# Editing a nanobody against an Lrp/AsnC family transcriptional regulator

Target regulator: MPVDALDTRILRLLLEQPRTSVREYARILGIARGTLQARLDRLERDGVITMAGPALSPAALGHPVLAFVHIEVTQGHLDDVGEELAAIPEIVEAHSITGGGDLLARVVARDAAHLEDVIQQLIRLPEVVRTRTEVALRQRVPHRLLPLVESIGRAAQEPPTTGSRPTPAPGTRPRH

Starting nanobody: EVQLVESGGGLVQAGGSLRLSCVASGIDISDNMVAWYRQPPGNERDWVATIVGELLWYADSVKGRFTVSRDNAKNTLYLQMNSLEPEDTATYYCWDVNDDIWGQGTLVTVSS

In silico complex, binder last:
């Protein structure tokens, strides 16, 4: 289940060159195609690789406004409201959350009026008590996973950390 | 009780200025999405401006003439209207979008 060093090399290559063939990936990695296919199958079966299409830009799709909408829901009705959220195309992601809000929705919109319309759809749901909206300003870090995969790869290649130094060459490090 | 109360409307000559206020009670609007709308006589409500946090949006017809501001200590939203035109004549409403609460409106009449 843990990804190993070869797994992270595969994942890194998939992220860097997503439109290349399995044959070409195997060539770059210096492994047999059968070996690569077995690894890809396992990574997919284990849910590390998901069946995702291309990454899309809501802004380029005419929806440059991004908002985070906190939705307070009548106790016991999170599942019902969650299903209603799924019917709203402008909600591109939503989670149940801890703390002061019940649900947090990532909403995209064309402009202020469109965002207002989406919020009104939420408020009109029977079990929604109130909402609060935060509009995103400058994106500081985009959604991306390559640095995480690289970090996992570095840890998989490092020697285990121990409470003692490696055994030195003869005559160099006596320790008691 | 939650409510929004607009004030500051009145009669003004073209080219003049007015400052409208929207005072919230029973809720804190400092983090809410709040909008100004206006309803000209015999017409539907038109969007004027929206504030959410630091972000301000204006309708093209008022951009450069109207300014929205917020005083969080007073739980109050303002609309500064400069260079008023007869076409700005309307009842002005504030709207807390997140709570779906409208004020009762304040009338602005701009004479030519």
């Amino acid at each position: 289940m843990p990804v190993d060093a070869l797994d992270t090399r595969i994942l890194r290559l998939l992220l860097e060159q997503p439109r290349t063939s399995v044959r070409e990936y195997a060539r770059i990695l210096g492994i047999a195609r059968g070996t690569l296919q077995a690894r890809l199958d396992r990574l997919e079966r284990d849910g590390v690789i998901t069946m995702a299409g291309p990454a899309l830009s809501p802004a380029a799709l005419g929806h440059p406004v991004l908002a985070f909408v906190h939705i307070e829901v009548t106790q016991g009705h999170l599942d019902d409201v969650g299903e209603e959220l799924a019917a709203i195309p402008e909600i591109v992601e939503a989670h149940s959350i801890t703390g002061g809000g019940d649900l947090l929705a990532r909403v995209v919109a064309r402009d202020a009026a469109h965002l207002e319309d989406v919020i009104q759809q939420l408020i009109r749901l029977p079990e929604v008590v109130r909402t609060r909206t935060e509009v995103a300003l400058r994106q500081r870090v985009p959604h991306r996973l390559l640095p995480l995969v690289e970090s996992i790869g570095r840890a998989a290649q490092e020697p285990p950390t121990t409470g003692s130094r490696p055994t030195p060459a003869p005559g160099t490090r006596p320790r008691h | 009780e939650v409510q929004l109360v607009e004030s500051g409307g009145g009669l003004v000559q073209a080219g003049g200025s007015l400052r409208l206020s929207c005072v919230a009670s029973g809720i804190d609007i400092s983090d809410n999405m709040v909008a100004w709308y206006r309803q000209p006589p015999g017409n539907e409500r038109d969007w004027v401006a929206t504030i959410v946090g630091e972000l301000l949006w204006y309708a093209d017809s008022v951009k450069g003439r109207f300014t929205v501001s917020r005083d969080n200590a007073k739980n109050t939203l303002y609309l500064q209207m400069n260079s008023l035109e007869p076409e700005d004549t309307a009842t002005y409403y504030c709207w807390d979008v997140n709570d779906d609460i409208w004020g009762q409106g304040t009338l602005v009449t701009v004479s030519s």

Numbering is sequential along each chain, without an antibody scheme. Every structure and binding effect here is computed rather than measured.

The target site pairs a helix, carrying Ala112, Glu116, Ile119, Gln120 and Ile123, with strand residues including Val65 and Arg130 to Val135. The binder's Tyr37 and Thr50 hydrogen-bond to target Glu116. Its CDR2 covers target Val135, while CDR3 spans helix and strand.

## Gly53Ala/Trp57Phe/Val97Ile/Asp100Asn

This candidate brings a large predicted loss. In the starting binder, CDR2's Gly53 has no steady contact and Trp57 covers target Val65, Ala112 and Val135. CDR3's Val97 and Asp100 rest on the target helix. No reliable complex emerges, so the cause is unresolved.

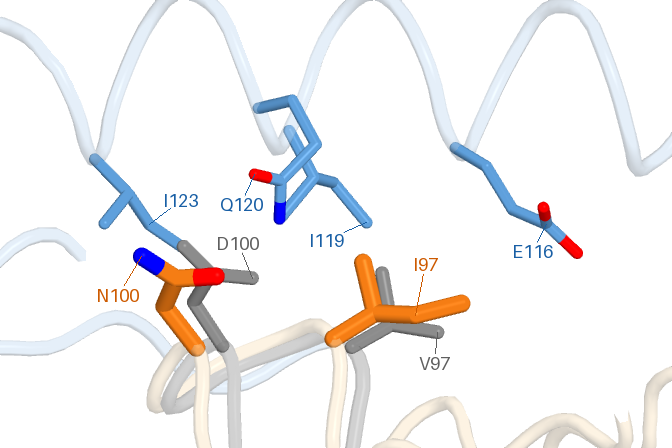
Val97Ile and Asp100Asn beside target Glu116, Ile119, Gln120 and Ile123, with old side chains gray, new ones orange and target residues blue. Only one of the repeated predictions is pictured each time, with dashes for its possible hydrogen bonds; the text goes by what most predictions agree on, which may be fewer bonds.

## Asn32Leu/Asp100Trp

The predicted effect is strongly negative. CDR1's Asn32 grazes target Arg132, and Asp100 lies against target Ile123. Tryptophan might suit an isoleucine neighbor chemically, but the model cannot place this binder confidently.

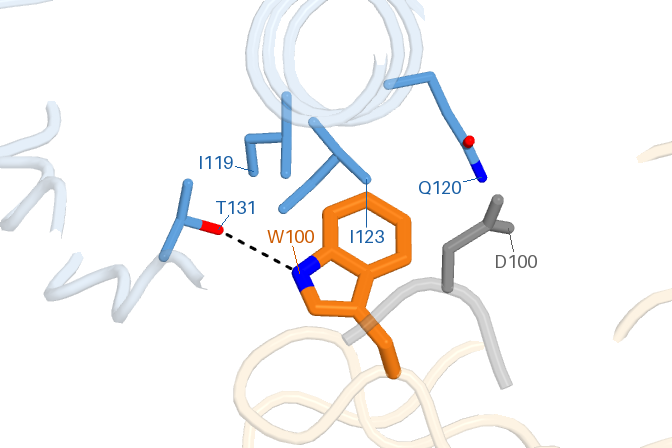
Asp100Trp near target Ile119, Gln120, Ile123 and Thr131.

## Met33Leu/Trp57Asp

A large predicted gain makes this the running best. In CDR1, Leu33 keeps methionine's contacts with target Leu115 and Glu116 but loses Thr133. Asp57 gives up target Val65 and Val135 and hydrogen-bonds to the backbone of Ala113, despite the like charge of nearby target Asp111. Binder Trp47 and Thr50 gain packing on the helix, and Tyr37 bonds to target Gln120. Removing the bulky ring may let the binder settle closer, though neither edit is isolated.

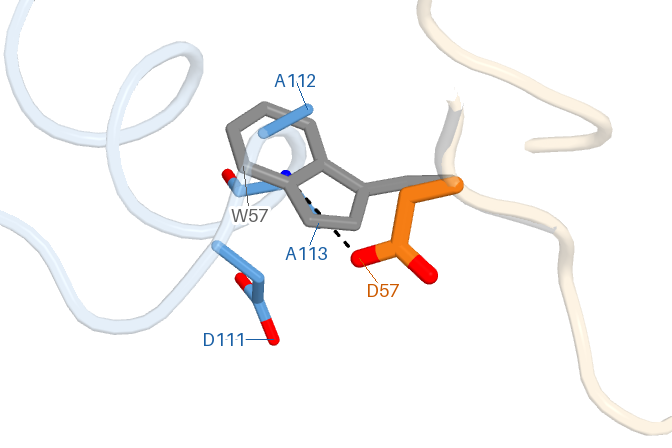
Trp57Asp beside target Asp111, Ala112 and Ala113, with the old binder laid onto the new pose.

## Asp31Thr/Asn32Ser

These CDR1 edits give a predicted loss. Thr31 brushes target Thr133 as aspartate did, while the shorter Ser32 loses a faint contact with target Arg132. Such small differences do not clearly explain the result.

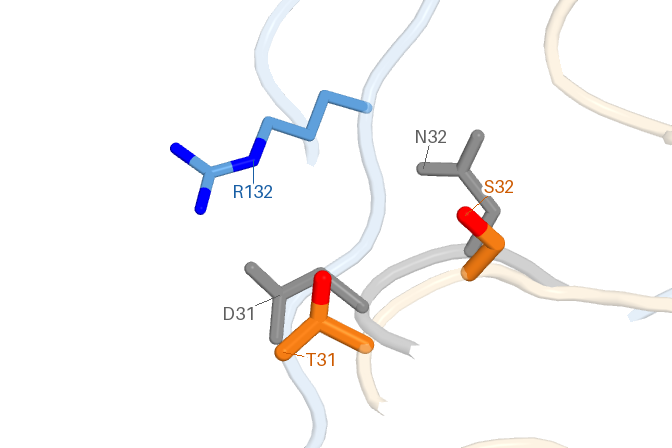
Asp31Thr and Asn32Ser near target Arg132.

## Asp31Ile/Ala35Trp/Asn98Ser

Here the predicted loss is large. Binder Asp31 and Ala35 only skim the target, whereas CDR3's Asn98 hydrogen-bonds to target Thr131 and Thr133. Tryptophan could crowd target Glu116, and serine has less reach than asparagine, but no dependable pose is available to check either idea.

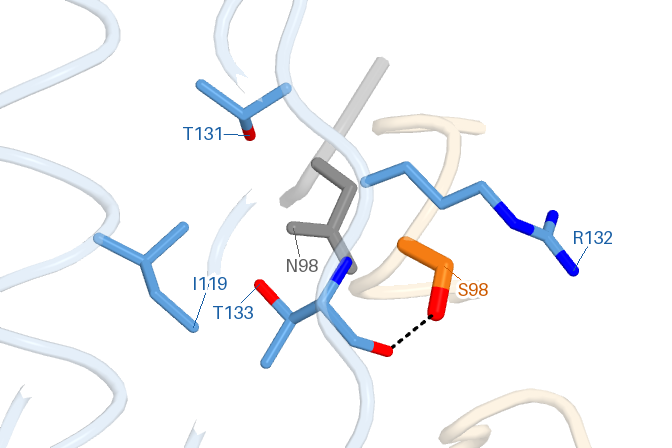
Asn98Ser near target Ile119, Thr131, Arg132 and Thr133.

## Leu33Trp/Asn98Trp/Asp100Phe

The predicted effect is sharply negative, and the placement becomes uncertain. Aromatic rings replace binder residues that already touch the target: Leu33 at Leu115 and Glu116, Asn98 along the strand, and Asp100 at Ile123. Crowding is a plausible cause.

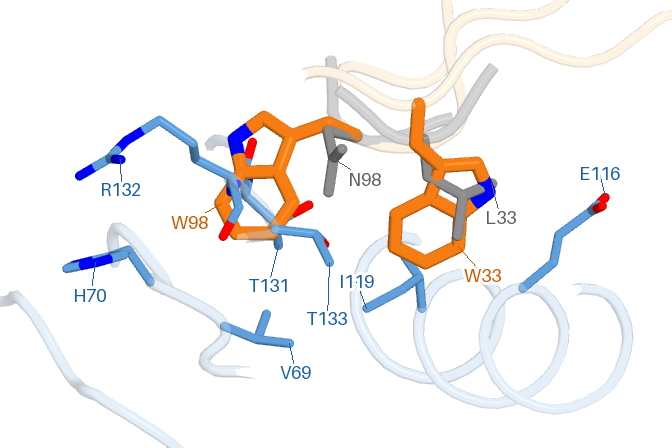
Asn98Trp and Leu33Trp laid onto the earlier pose, near target Glu116, Ile119 and Thr131 to Thr133.

## Asp57Lys/Asp99Trp

This pair produces a large predicted loss, with no trustworthy pose. Lysine might complement target Asp111, but it cannot accept a backbone hydrogen bond as Asp57 can. Trp99 also removes a CDR3 negative charge near target Arg130.

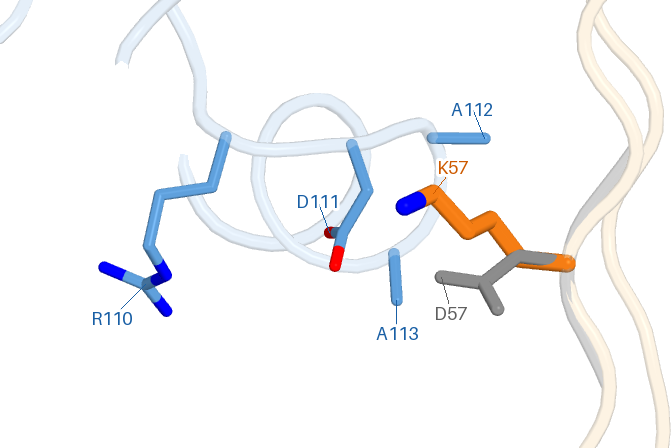
Asp57Lys laid onto the earlier pose, beside target Arg110, Asp111, Ala112 and Ala113.

## Asp31Asn/Thr50Asp/Glu54Asp

The outcome is a large predicted loss and an unresolved complex. Binder Asp31 and Glu54 make little or no contact, but Thr50 packs against target Ala112 and hydrogen-bonds to Glu116. Replacing that hydroxyl with a carboxylate probably introduces repulsion, although the edit is not tested alone.

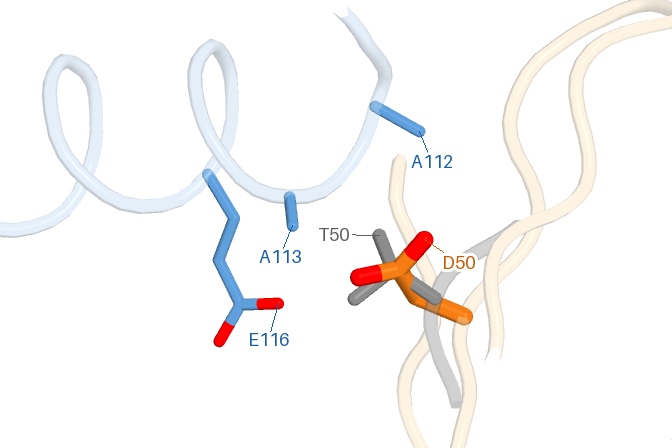
Thr50Asp laid onto the earlier pose, beside target Ala112, Ala113 and Glu116.

## Leu33Val/Leu55Phe/Leu56Lys/Asp100Asn

The predicted effect is positive, and all these edits enter the running best. Val33 trades target Leu115 for Ile119 and Thr133, bridging helix and strand. Phe55 covers target Val65 and Val135 as leucine did, Lys56 makes no steady contact, and Asn100 leaves target Ile123 to graze Gln120. Binder Asp57 also moves clear of target Asp111. Better packing and less repulsion may both contribute.

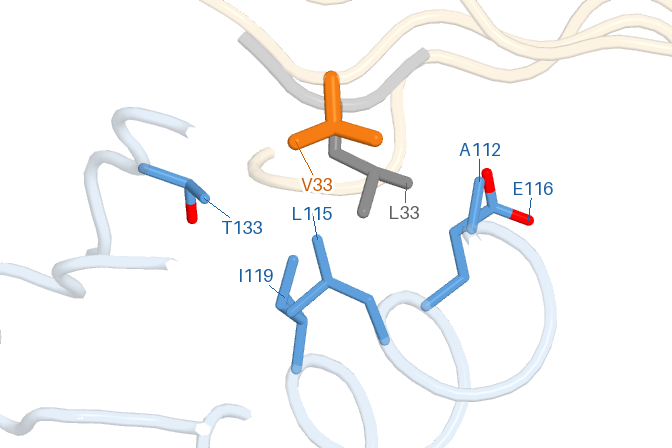
Leu33Val among target Ala112, Leu115, Glu116, Ile119 and Thr133.

## Phe55Leu/Asp57Ser/Asn98Gly

With a predicted gain, this candidate becomes the running best. The restored Leu55 keeps the same target partners. Neutral Ser57 hydrogen-bonds to the backbone of target Ala113 as well as Ala112. Gly98 gives up asparagine's side-chain bonds and pairs backbone to backbone with target Thr131.

CDR1 also engages the target strand, with hydrogen bonds from Asp28 to Arg132, Asp31 to Thr133 and Asn32 to Thr131. Glycine may make room for this approach, but the edits share the credit.

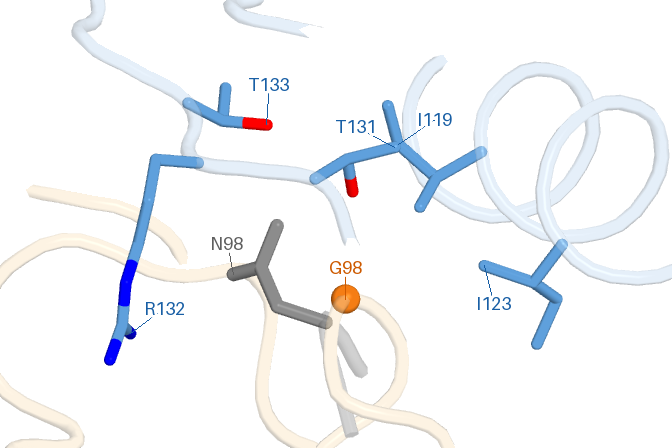
Asn98Gly near target Ile119, Ile123 and Thr131 to Thr133.

## Gly98Ala/Asn100Thr

A large predicted loss follows, and the pose is no longer reliable. In the running best, Gly98 pairs with target Thr131 and Asn100 rests on target Ile123. Even a methyl group may disturb the new strand pairing, though the branched Thr100 could equally be responsible.

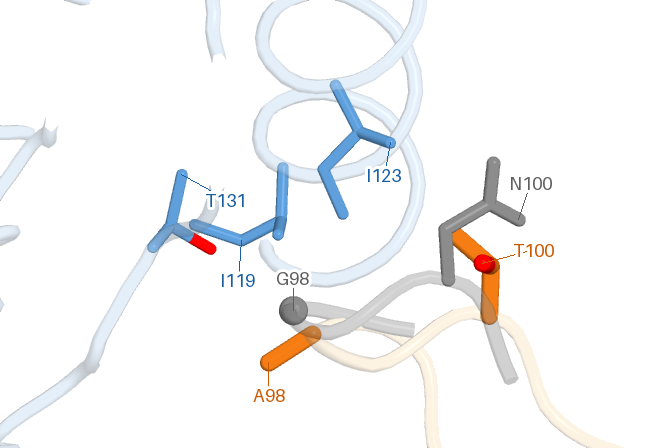
Gly98Ala and Asn100Thr near target Ile119, Ile123 and Thr131.

## Thr50Ser/Leu55Tyr

The predicted effect is strongly negative. Ser50 still hydrogen-bonds to target Glu116 but loses threonine's packing there and on Ala112, and binder Ser57 also releases Ala112. Tyr55 retains target Val65 and Val135. The missing methyl may loosen the fit, or tyrosine's hydroxyl may suit the nonpolar patch poorly.

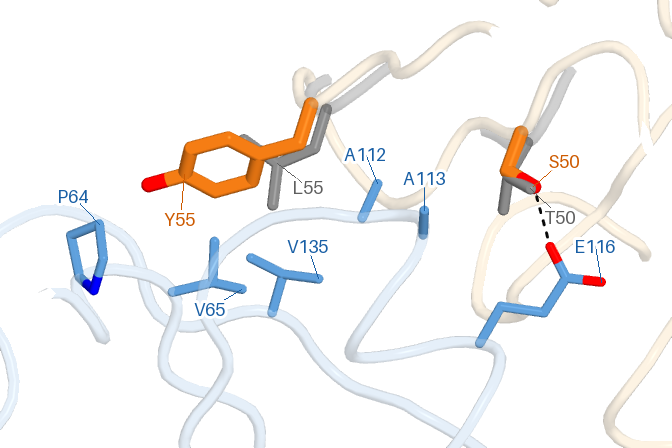
Leu55Tyr and Thr50Ser near target Val65, Ala112, Glu116 and Val135.

## Asp31Ser/Leu55Ile/Ser57Thr/Asp99Asn

This combination gives a predicted loss. Ser31 drops the backbone pairing with target Thr133, Ile55 shifts from target Val135 to Ala112, and Thr57 loses the bond to target Ala113. Neutral Asn99 forfeits the salt bridges that Asp99 makes with target Arg130 and Arg132 in the running best. Any of these could contribute.

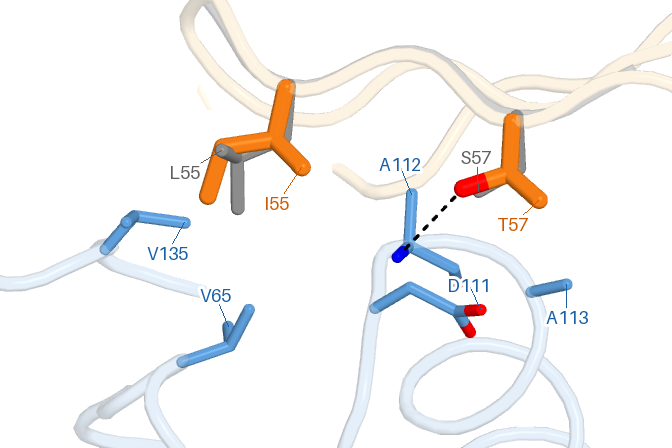
Ser57Thr and Leu55Ile near target Val65, Asp111, Ala112, Ala113 and Val135.

## Asp31Glu/Leu55Phe/Gly98Ser

The predicted loss is large. Ser98 keeps the pairing with target Thr131 and adds a bond to Thr133, yet binder Asp28, Glu31 and Asn32 all lose their hydrogen bonds to the strand. Phe55 slips off target Val135. Since phenylalanine appeared in an earlier gain, CDR1's retreat seems the likelier explanation.

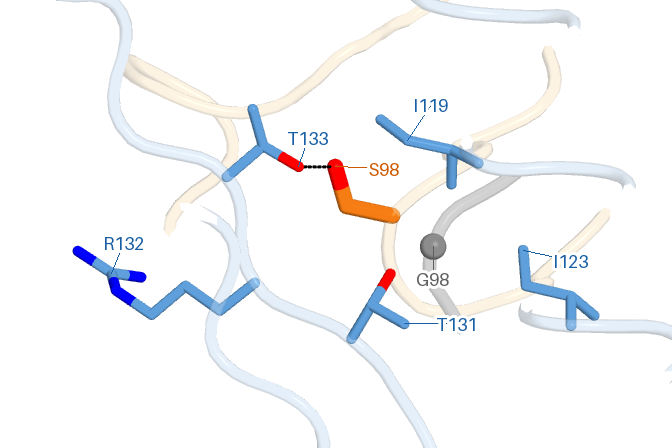
Gly98Ser near target Ile119, Ile123 and Thr131 to Thr133.

## Asp28Tyr/Asp96Leu

The predicted effect is about neutral, and the running best stands. CDR1's Asp28 bonds to target Arg132 and CDR3's Asp96 skims it, while neither replacement makes steady contact. Binder Asn32 also lets go of the strand, suggesting that these peripheral contacts are dispensable.

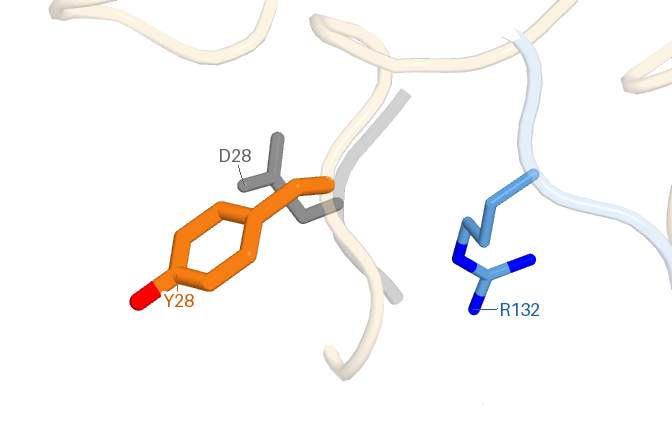
Asp28Tyr near target Arg132.

## Asn32Asp/Thr50Pro/Asp99Pro

This candidate incurs a large predicted loss and has no convincing pose. Asp32 lacks the amide that can donate a bond to target Thr131's backbone, Pro50 lacks the hydroxyl for target Glu116, and Pro99 lacks the charge for target Arg130 and Arg132. The prolines may also distort the binder's backbone.

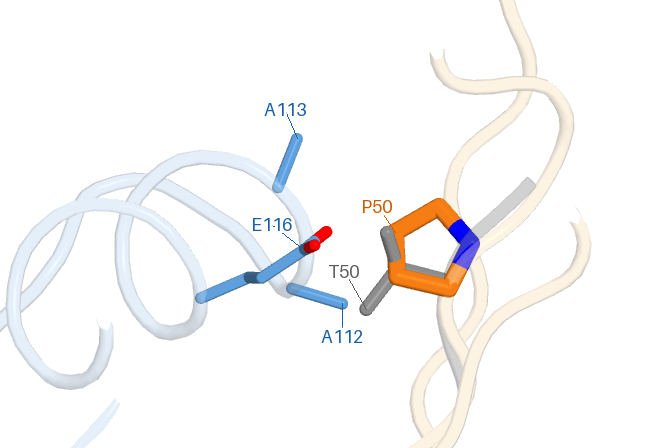
Thr50Pro beside target Ala112, Ala113 and Glu116.

## The final design

The overall best comes from the Phe55Leu/Asp57Ser/Asn98Gly candidate: EVQLVESGGGLVQAGGSLRLSCVASGIDISDNVVAWYRQPPGNERDWVATIVGELKSYADSVKGRFTVSRDNAKNTLYLQMNSLEPEDTATYYCWDVGDNIWGQGTLVTVSS

Relative to the start, it carries Leu56Lys, Met33Val, Trp57Ser, Asn98Gly and Asp100Asn. Its predicted gain is large, and its interface is modelled with confidence.

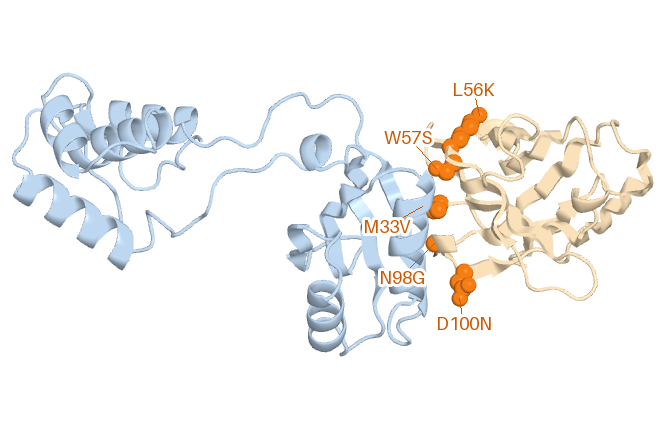
The whole final complex, with the target pale blue, the binder pale orange and side chains that differ from the start as orange spheres.

## What this target wants

Along the target helix, the predictions favor compact side chains: valine at binder positions 33 and 97 against Glu116, and serine at 57 to meet the backbone of Ala112 and Ala113. Binder Tyr37 and Thr50 supply hydroxyls to target Glu116, while Trp95 and Asn100 rest on target Ile123.

On the strand side, they favor binder Val52 and Leu55 over target Val135, Gly98 and Asp31 for backbone pairing with target Thr131 and Thr133, and an acidic residue at 99 facing target Arg130 and Arg132.

They disfavor candidates with aromatic bulk at binder positions 33 or 98 to 100, replacements for Thr50, or a side chain restored at 98 once CDR1 has engaged. Because edits always come in groups, these preferences remain inferences.